The target is a discoidin domain-containing protein from the Terrabacteria group.

Target sequence: MNILDRANYSDVTISPQQDPEPQPRPNLALGKPATASTSAGSTPGLAVDGNVSTRWGSERTDDQWFQVDLGAPTSVRGVTMLWEAAYARSYALQVSDDGTSWRDVRSTTAGAGGVETVDFAPTTTRYVRMPGIQRATQYGYSLWEFQVH

Starting minibinder sequence: QELSLSERLKRFLIRAVEKYGGLIIGKRAEILEEAEREGLDRELVKEVLDAFFDPESIEESVDIILDFLENGEPDKALEYLDRFFEVFEARLRQ

All structures and mutational effects described here come from computation, and none from experiment.

Round 1 mutates the binder from L to A at position 44 and E to R at position 47. L44 rests on target A7, while E47 lies against target I3 and forms a salt bridge with R6. The pair is predicted to be advantageous and becomes the baseline. A44 has no stable partner, R47 only grazes target I3, Y9 and T13, and binder L5 now meets target N8. With several contacts lost, the gain has no evident explanation.

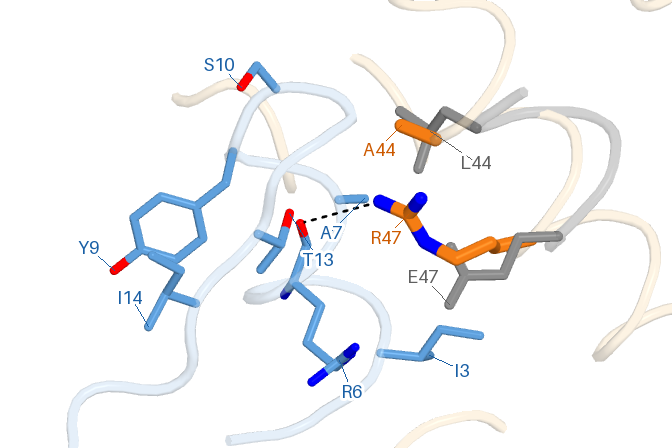
L to A at position 44 and E to R at position 47, with old side chains gray, new ones orange, and target residues including I3, R6 and A7 blue. Dashes in these pictures mark polar contacts in a single prediction; the discussion ignores those that don't recur across predictions.

Round 2 tries R to L at position 47 and E to I at position 56. R47 is peripheral, but E56 lies against target W144 and holds R55 through a salt bridge and a backbone hydrogen bond. The result is predicted to be damaging. The binder can no longer be placed reliably, perhaps because isoleucine cannot complement the charge of target R55.

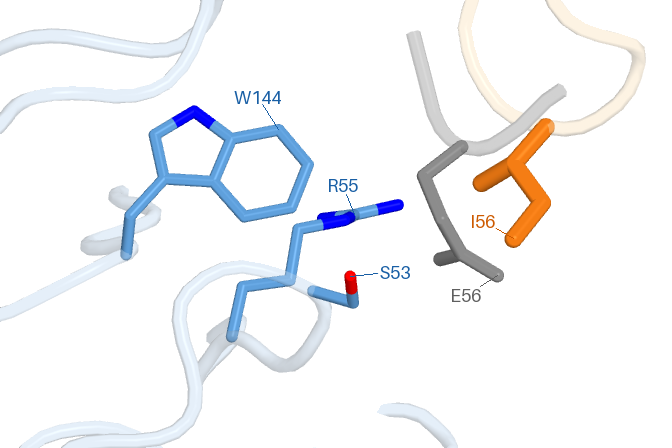
E to I at position 56, overlaid on the earlier pose beside target S53, R55 and W144.

Round 3 changes F to I at position 84, where the phenylalanine makes no lasting contact with the target. This mutation is predicted to be advantageous and is carried forward. I84 also stays off the interface, but the binder shifts: its E2 forms a backbone hydrogen bond with target S15, and its L3 settles on target V12 and I14. The effect is probably indirect, through packing within the binder.

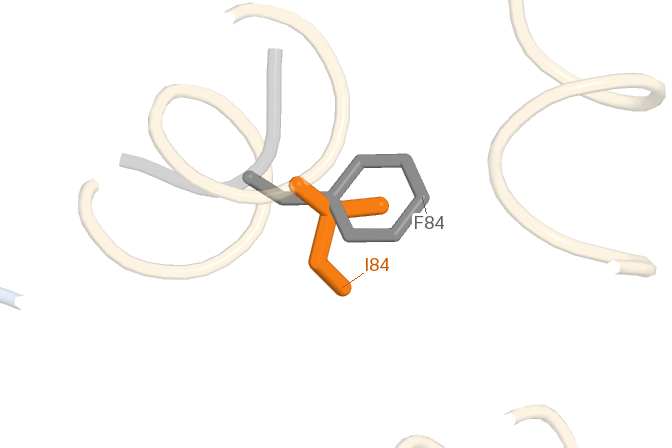
F to I at position 84, with no target residue near enough to show.

Round 4 combines E to Y at position 56 with I to E at position 64. E56 pairs with target R55, and I64 sits against target A85, T137 and Y139. The combination is predicted to be damaging. In a shifted pose, Y56 still touches target R55 and W144 but has no salt bridge, while E64 only skims the surface. Either losing the ion pair or putting charge at a packing site could be responsible.

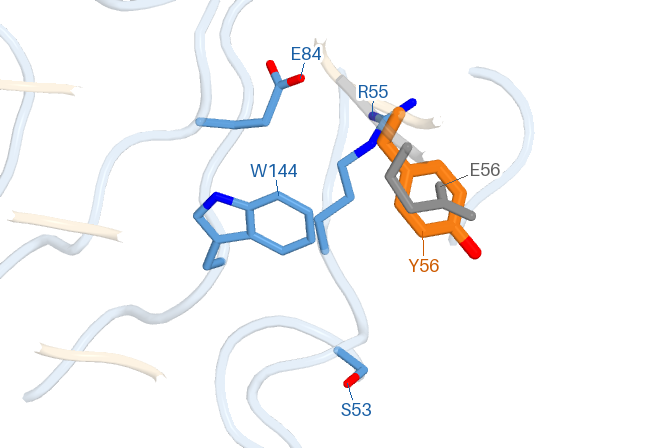
E to Y at position 56, near target R55, E84 and W144.

Round 5 brings F to I at position 68 and Y to K at position 80. F68 brushes target Y87, whereas Y80 packs against target A85 and Y87 and hydrogen-bonds to the A85 backbone. These mutations are predicted to be strongly damaging. No dependable binding geometry emerges. The lost tyrosine is the likelier cause, since flexible lysine poorly imitates a flat ring bearing a hydroxyl.

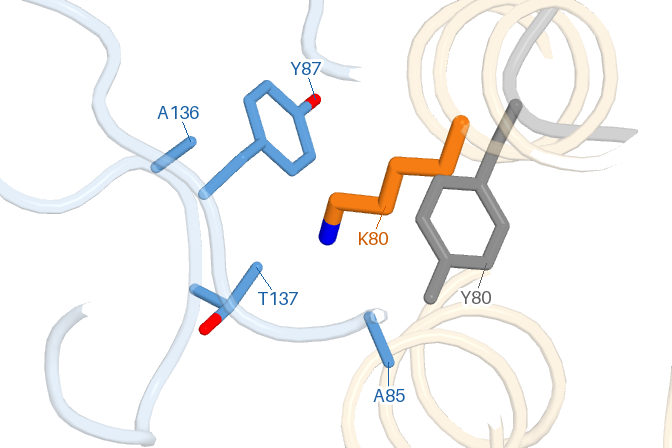
Y to K at position 80, overlaid on the earlier pose near target A85 and Y87.

In round 6, the mutations are L to E at position 5 and S to A at position 61. L5 lightly touches target D11 and V12, as S61 does target A85. The prediction is that they are damaging. A61 remains marginal, E5 moves onto target A7, and the binder's first strand loses target V12, I14 and S15. Repulsion between the new glutamate and target D11 may drive the shift.

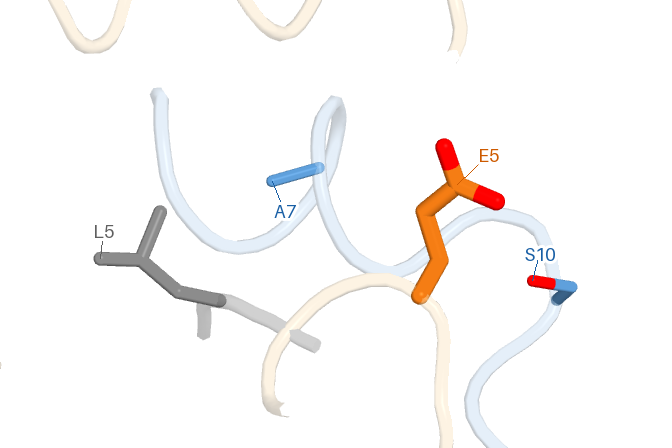
L to E at position 5, with the old binder overlaid on the new pose near target A7 and S10.

Round 7 introduces E to P at position 56 and V to S at position 87. E56 engages target R55 and W144, and V87 nestles against target L82, G114 and V115. The variant is predicted to be severely damaging. Its position on the target becomes uncertain, plausibly because a salt bridge and a nonpolar contact disappear together.

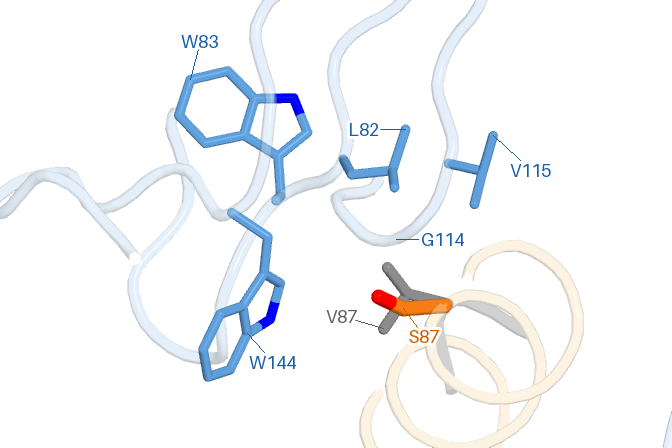
V to S at position 87, with target L82, G114 and V115.

Round 8 pairs A to P at position 44 with V to N at position 87. A44 grazes target D11 and V12, while V87 covers the patch around target L82. This too is predicted to be strongly damaging, and no reliable complex results. Asparagine may be too polar for the patch, although proline could equally disrupt the helix containing position 44.

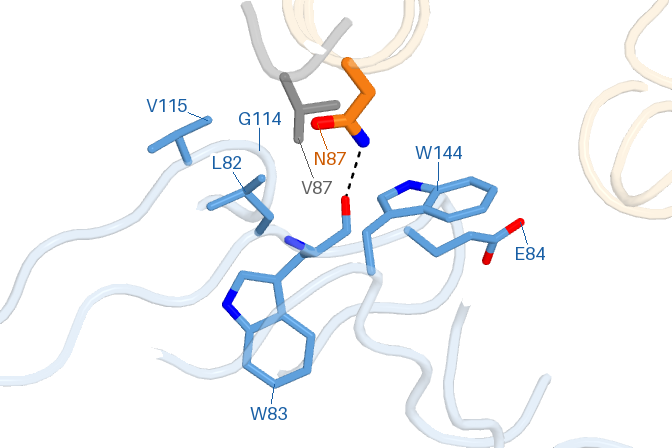
V to N at position 87, with target L82, W83, G114 and V115.

Round 9 makes a single mutation, S to R at position 6. The serine hydrogen-bonds to target D11 through both backbone and side chain. Replacing it is predicted to be damaging. The arginine scarcely reaches target A7, and the neighboring binder strand comes away from target V12, I14 and S15. Despite its suitable charge, arginine seems too long to reproduce serine's close fit.

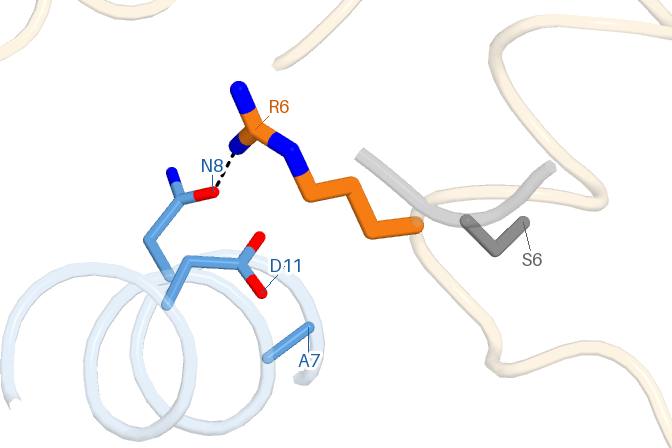
S to R at position 6, near target A7, N8 and D11.

Round 10 tests R to L at position 83 and R to Y at position 91. R83 lies along target A112, G113 and G114, while R91 contacts target V52 and W144 and hydrogen-bonds to the V52 backbone. Together the mutations are predicted to be severely damaging. The binder finds no convincing placement, suggesting that arginine's reach or polarity matters at one or both sites.

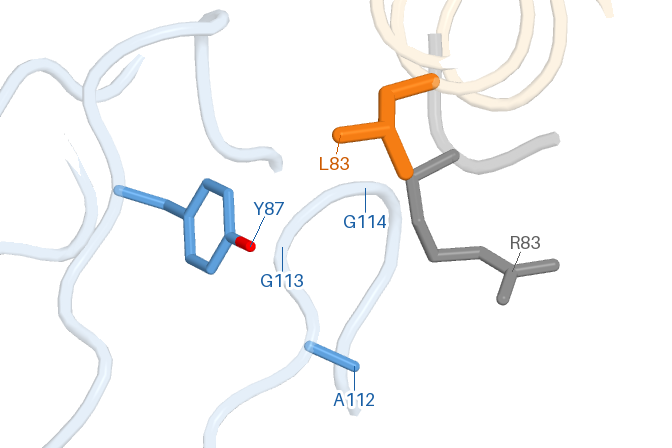
R to L at position 83, beside target Y87, A112, G113 and G114.

Round 11 changes S to I at position 61 and F to Y at position 88. S61 just reaches target A85, and F88 has no persistent target partner. Predicted to be advantageous, both mutations enter the baseline. Neither adds a contact of its own, though binder A44 now packs against target V12. A small adjustment of the helices is possible, but neither mutation can be credited alone.

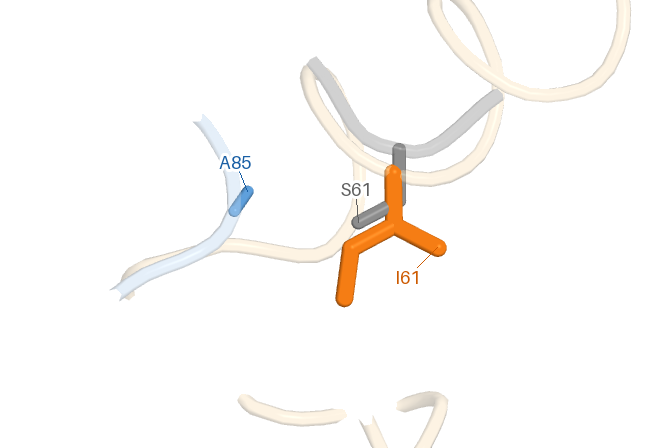
S to I at position 61, next to target A85.

Round 12 tries A to E at position 44 and L to K at position 92. A44 rests on target V12, while L92 is off the interface. The pair is predicted to be tolerated, with essentially no change, and is not adopted. Neither new residue engages the target, and the binder's first strand loses its backbone bonds to target T13 and S15. The contacts do not explain why this costs so little.

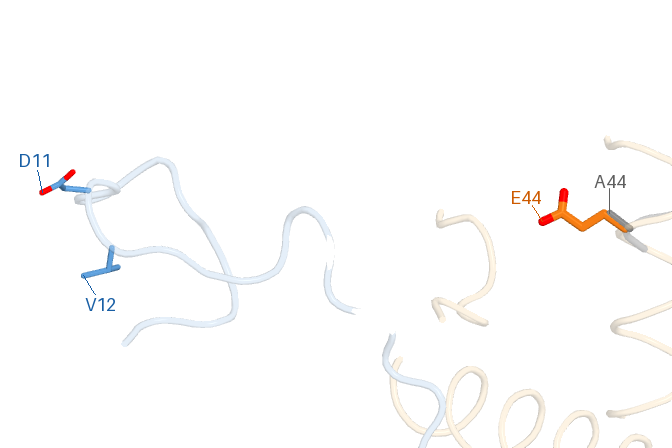
A to E at position 44, near target D11 and V12.

Round 13 introduces R to Y at position 8 and A to Y at position 44. R8 forms a salt bridge with target D11, and A44 touches target V12. The mutations are predicted to be tolerated but neutral, so the baseline stands. Neither tyrosine finds a steady partner, and the pose shifts, again losing the strand pairing. These contacts appear dispensable in some arrangements.

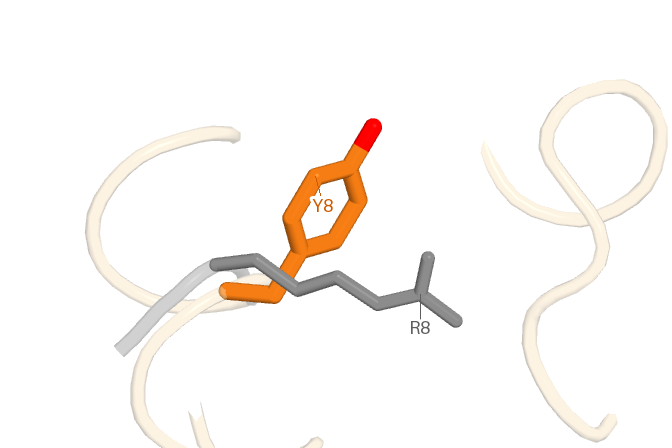
R to Y at position 8, with the old binder overlaid on the new pose and no target residue close enough to show.

Round 14 combines E to G at position 79 with Y to R at position 80. E79 brushes target A112, and Y80 sits on target A85 and Y87. The outcome is predicted to be strongly damaging. G79 makes no stable contact, and R80, in a shifted pose, keeps target Y87 but trades A85 for a hydrogen bond to the A112 backbone. As in round 5, a positive side chain seems a poor substitute for tyrosine, though glycine may also weaken the helix.

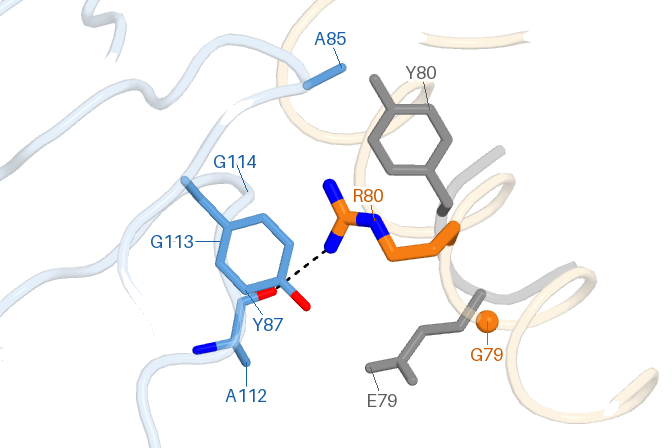
E to G at position 79 and Y to R at position 80, with target A85, Y87 and A112.

Round 15 makes E to V at position 2 and E to R at position 60. E2 bonds to target S15 through its backbone. E60 lies on target Y139 and pairs with R55, but is also close to the target's negative E84. The change is predicted to be advantageous and sets the new baseline. V2 keeps the backbone bond. R60 retains target Y139 and forms a salt bridge with E84, while approaching the like-charged R55, which loses its backbone hydrogen bond with binder E56. Pairing with target E84 may be the better trade, although valine's preference for strands could also contribute.

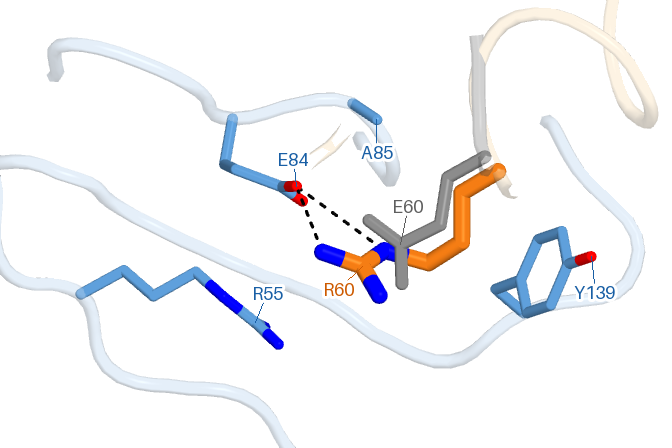
E to R at position 60, among target R55, E84, A85 and Y139.

Round 16 changes only R to H at position 83, where arginine lies along target A112, G113 and G114. Histidine is predicted to be tolerated, without net gain, and is not kept. It covers the same stretch, while binder Q94 picks up target L82 and Q147. Coverage of this backbone-rich surface apparently matters more than a full positive charge.

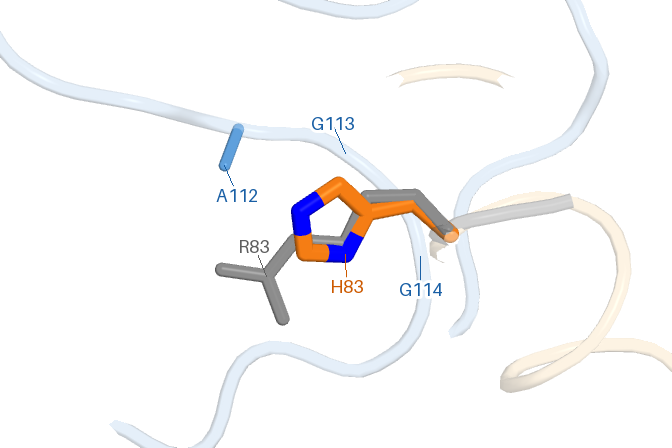
R to H at position 83, against target A112, G113 and G114.

Round 17 pairs E to F at position 79 with R to Y at position 83. E79 only grazes target A112, on the loop that R83 covers. This pair is predicted to be severely damaging. No trustworthy pose remains. Two large rings a helical turn apart may crowd the loop, even though histidine alone fits.

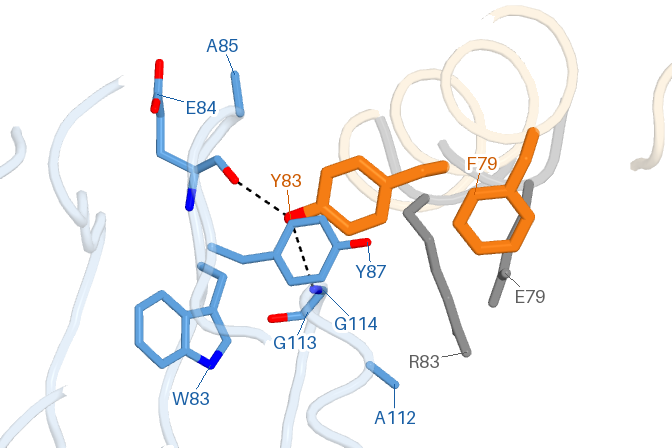
E to F at position 79 and R to Y at position 83, near target Y87, A112, G113 and G114.

Round 18 swaps isomers, L to I at position 3 and I to L at position 64. L3 contacts target V12 and I14, and I64 contacts target A85, T137 and Y139. The exchange is predicted to be strongly damaging. Binder I3 only skims target V12 and T13, L64 packs against target Y87 and T137, and binder Y80 no longer packs against target A85. Side-chain branching seems to matter at one or both positions.

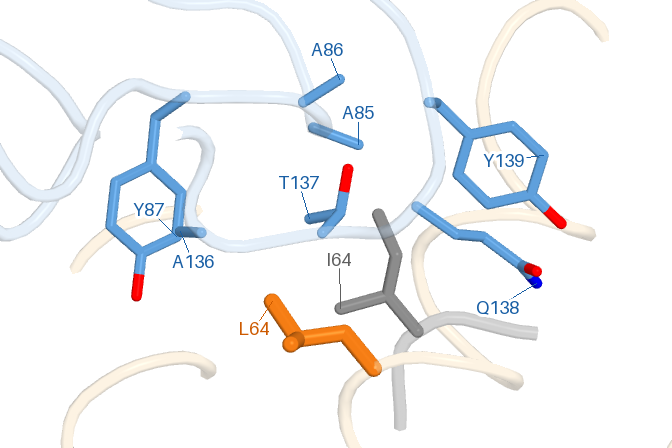
I to L at position 64, among target A85, Y87, T137 and Y139.

The best design is the baseline from round 15, which accumulates the mutations of rounds 1, 3, 11 and 15. It is predicted to be far better than the start, and its interface is modelled with confidence.

Final sequence: QVLSLSERLKRFLIRAVEKYGGLIIGKRAEILEEAEREGLDREAVKRVLDAFFDPESIERIVDIILDFLENGEPDKALEYLDRIFEVYEARLRQ

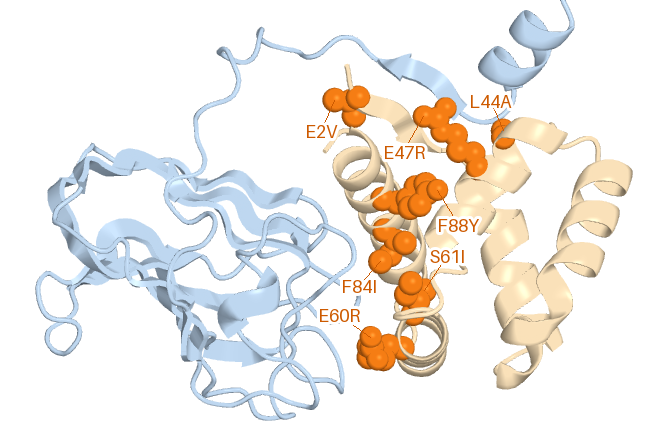
The final complex, with the target pale blue, the binder pale orange and side chains that differ from the start as orange spheres.

For this target, the predictions favor closely fitted, uncharged side chains on the binder's helices: isoleucine at 64 against target A85, T137 and Y139, tyrosine at 80 against target A85 and Y87, and valine at 87 against target L82, G114 and V115. Around these, they favor glutamate at 56 for target R55, arginine at 60 for target E84, arginine or histidine at 83 along the target's glycine loop, and arginine at 91 by target V52 and W144. Near the binder's N terminus, they prefer a small hydrogen-bonding serine at 6 for target D11 and a strand that places leucine 3 on target V12 and I14. Isoleucine at 84 appears to help indirectly.

The predictions disfavor arginine at 6, along with variants that remove the acid at 56, alter shape or charge at 64, put a positive charge at 80, place leucine or tyrosine at 83, or make 87 polar. Most of these preferences rest on paired mutations, so they are less certain for any one position than for the pair.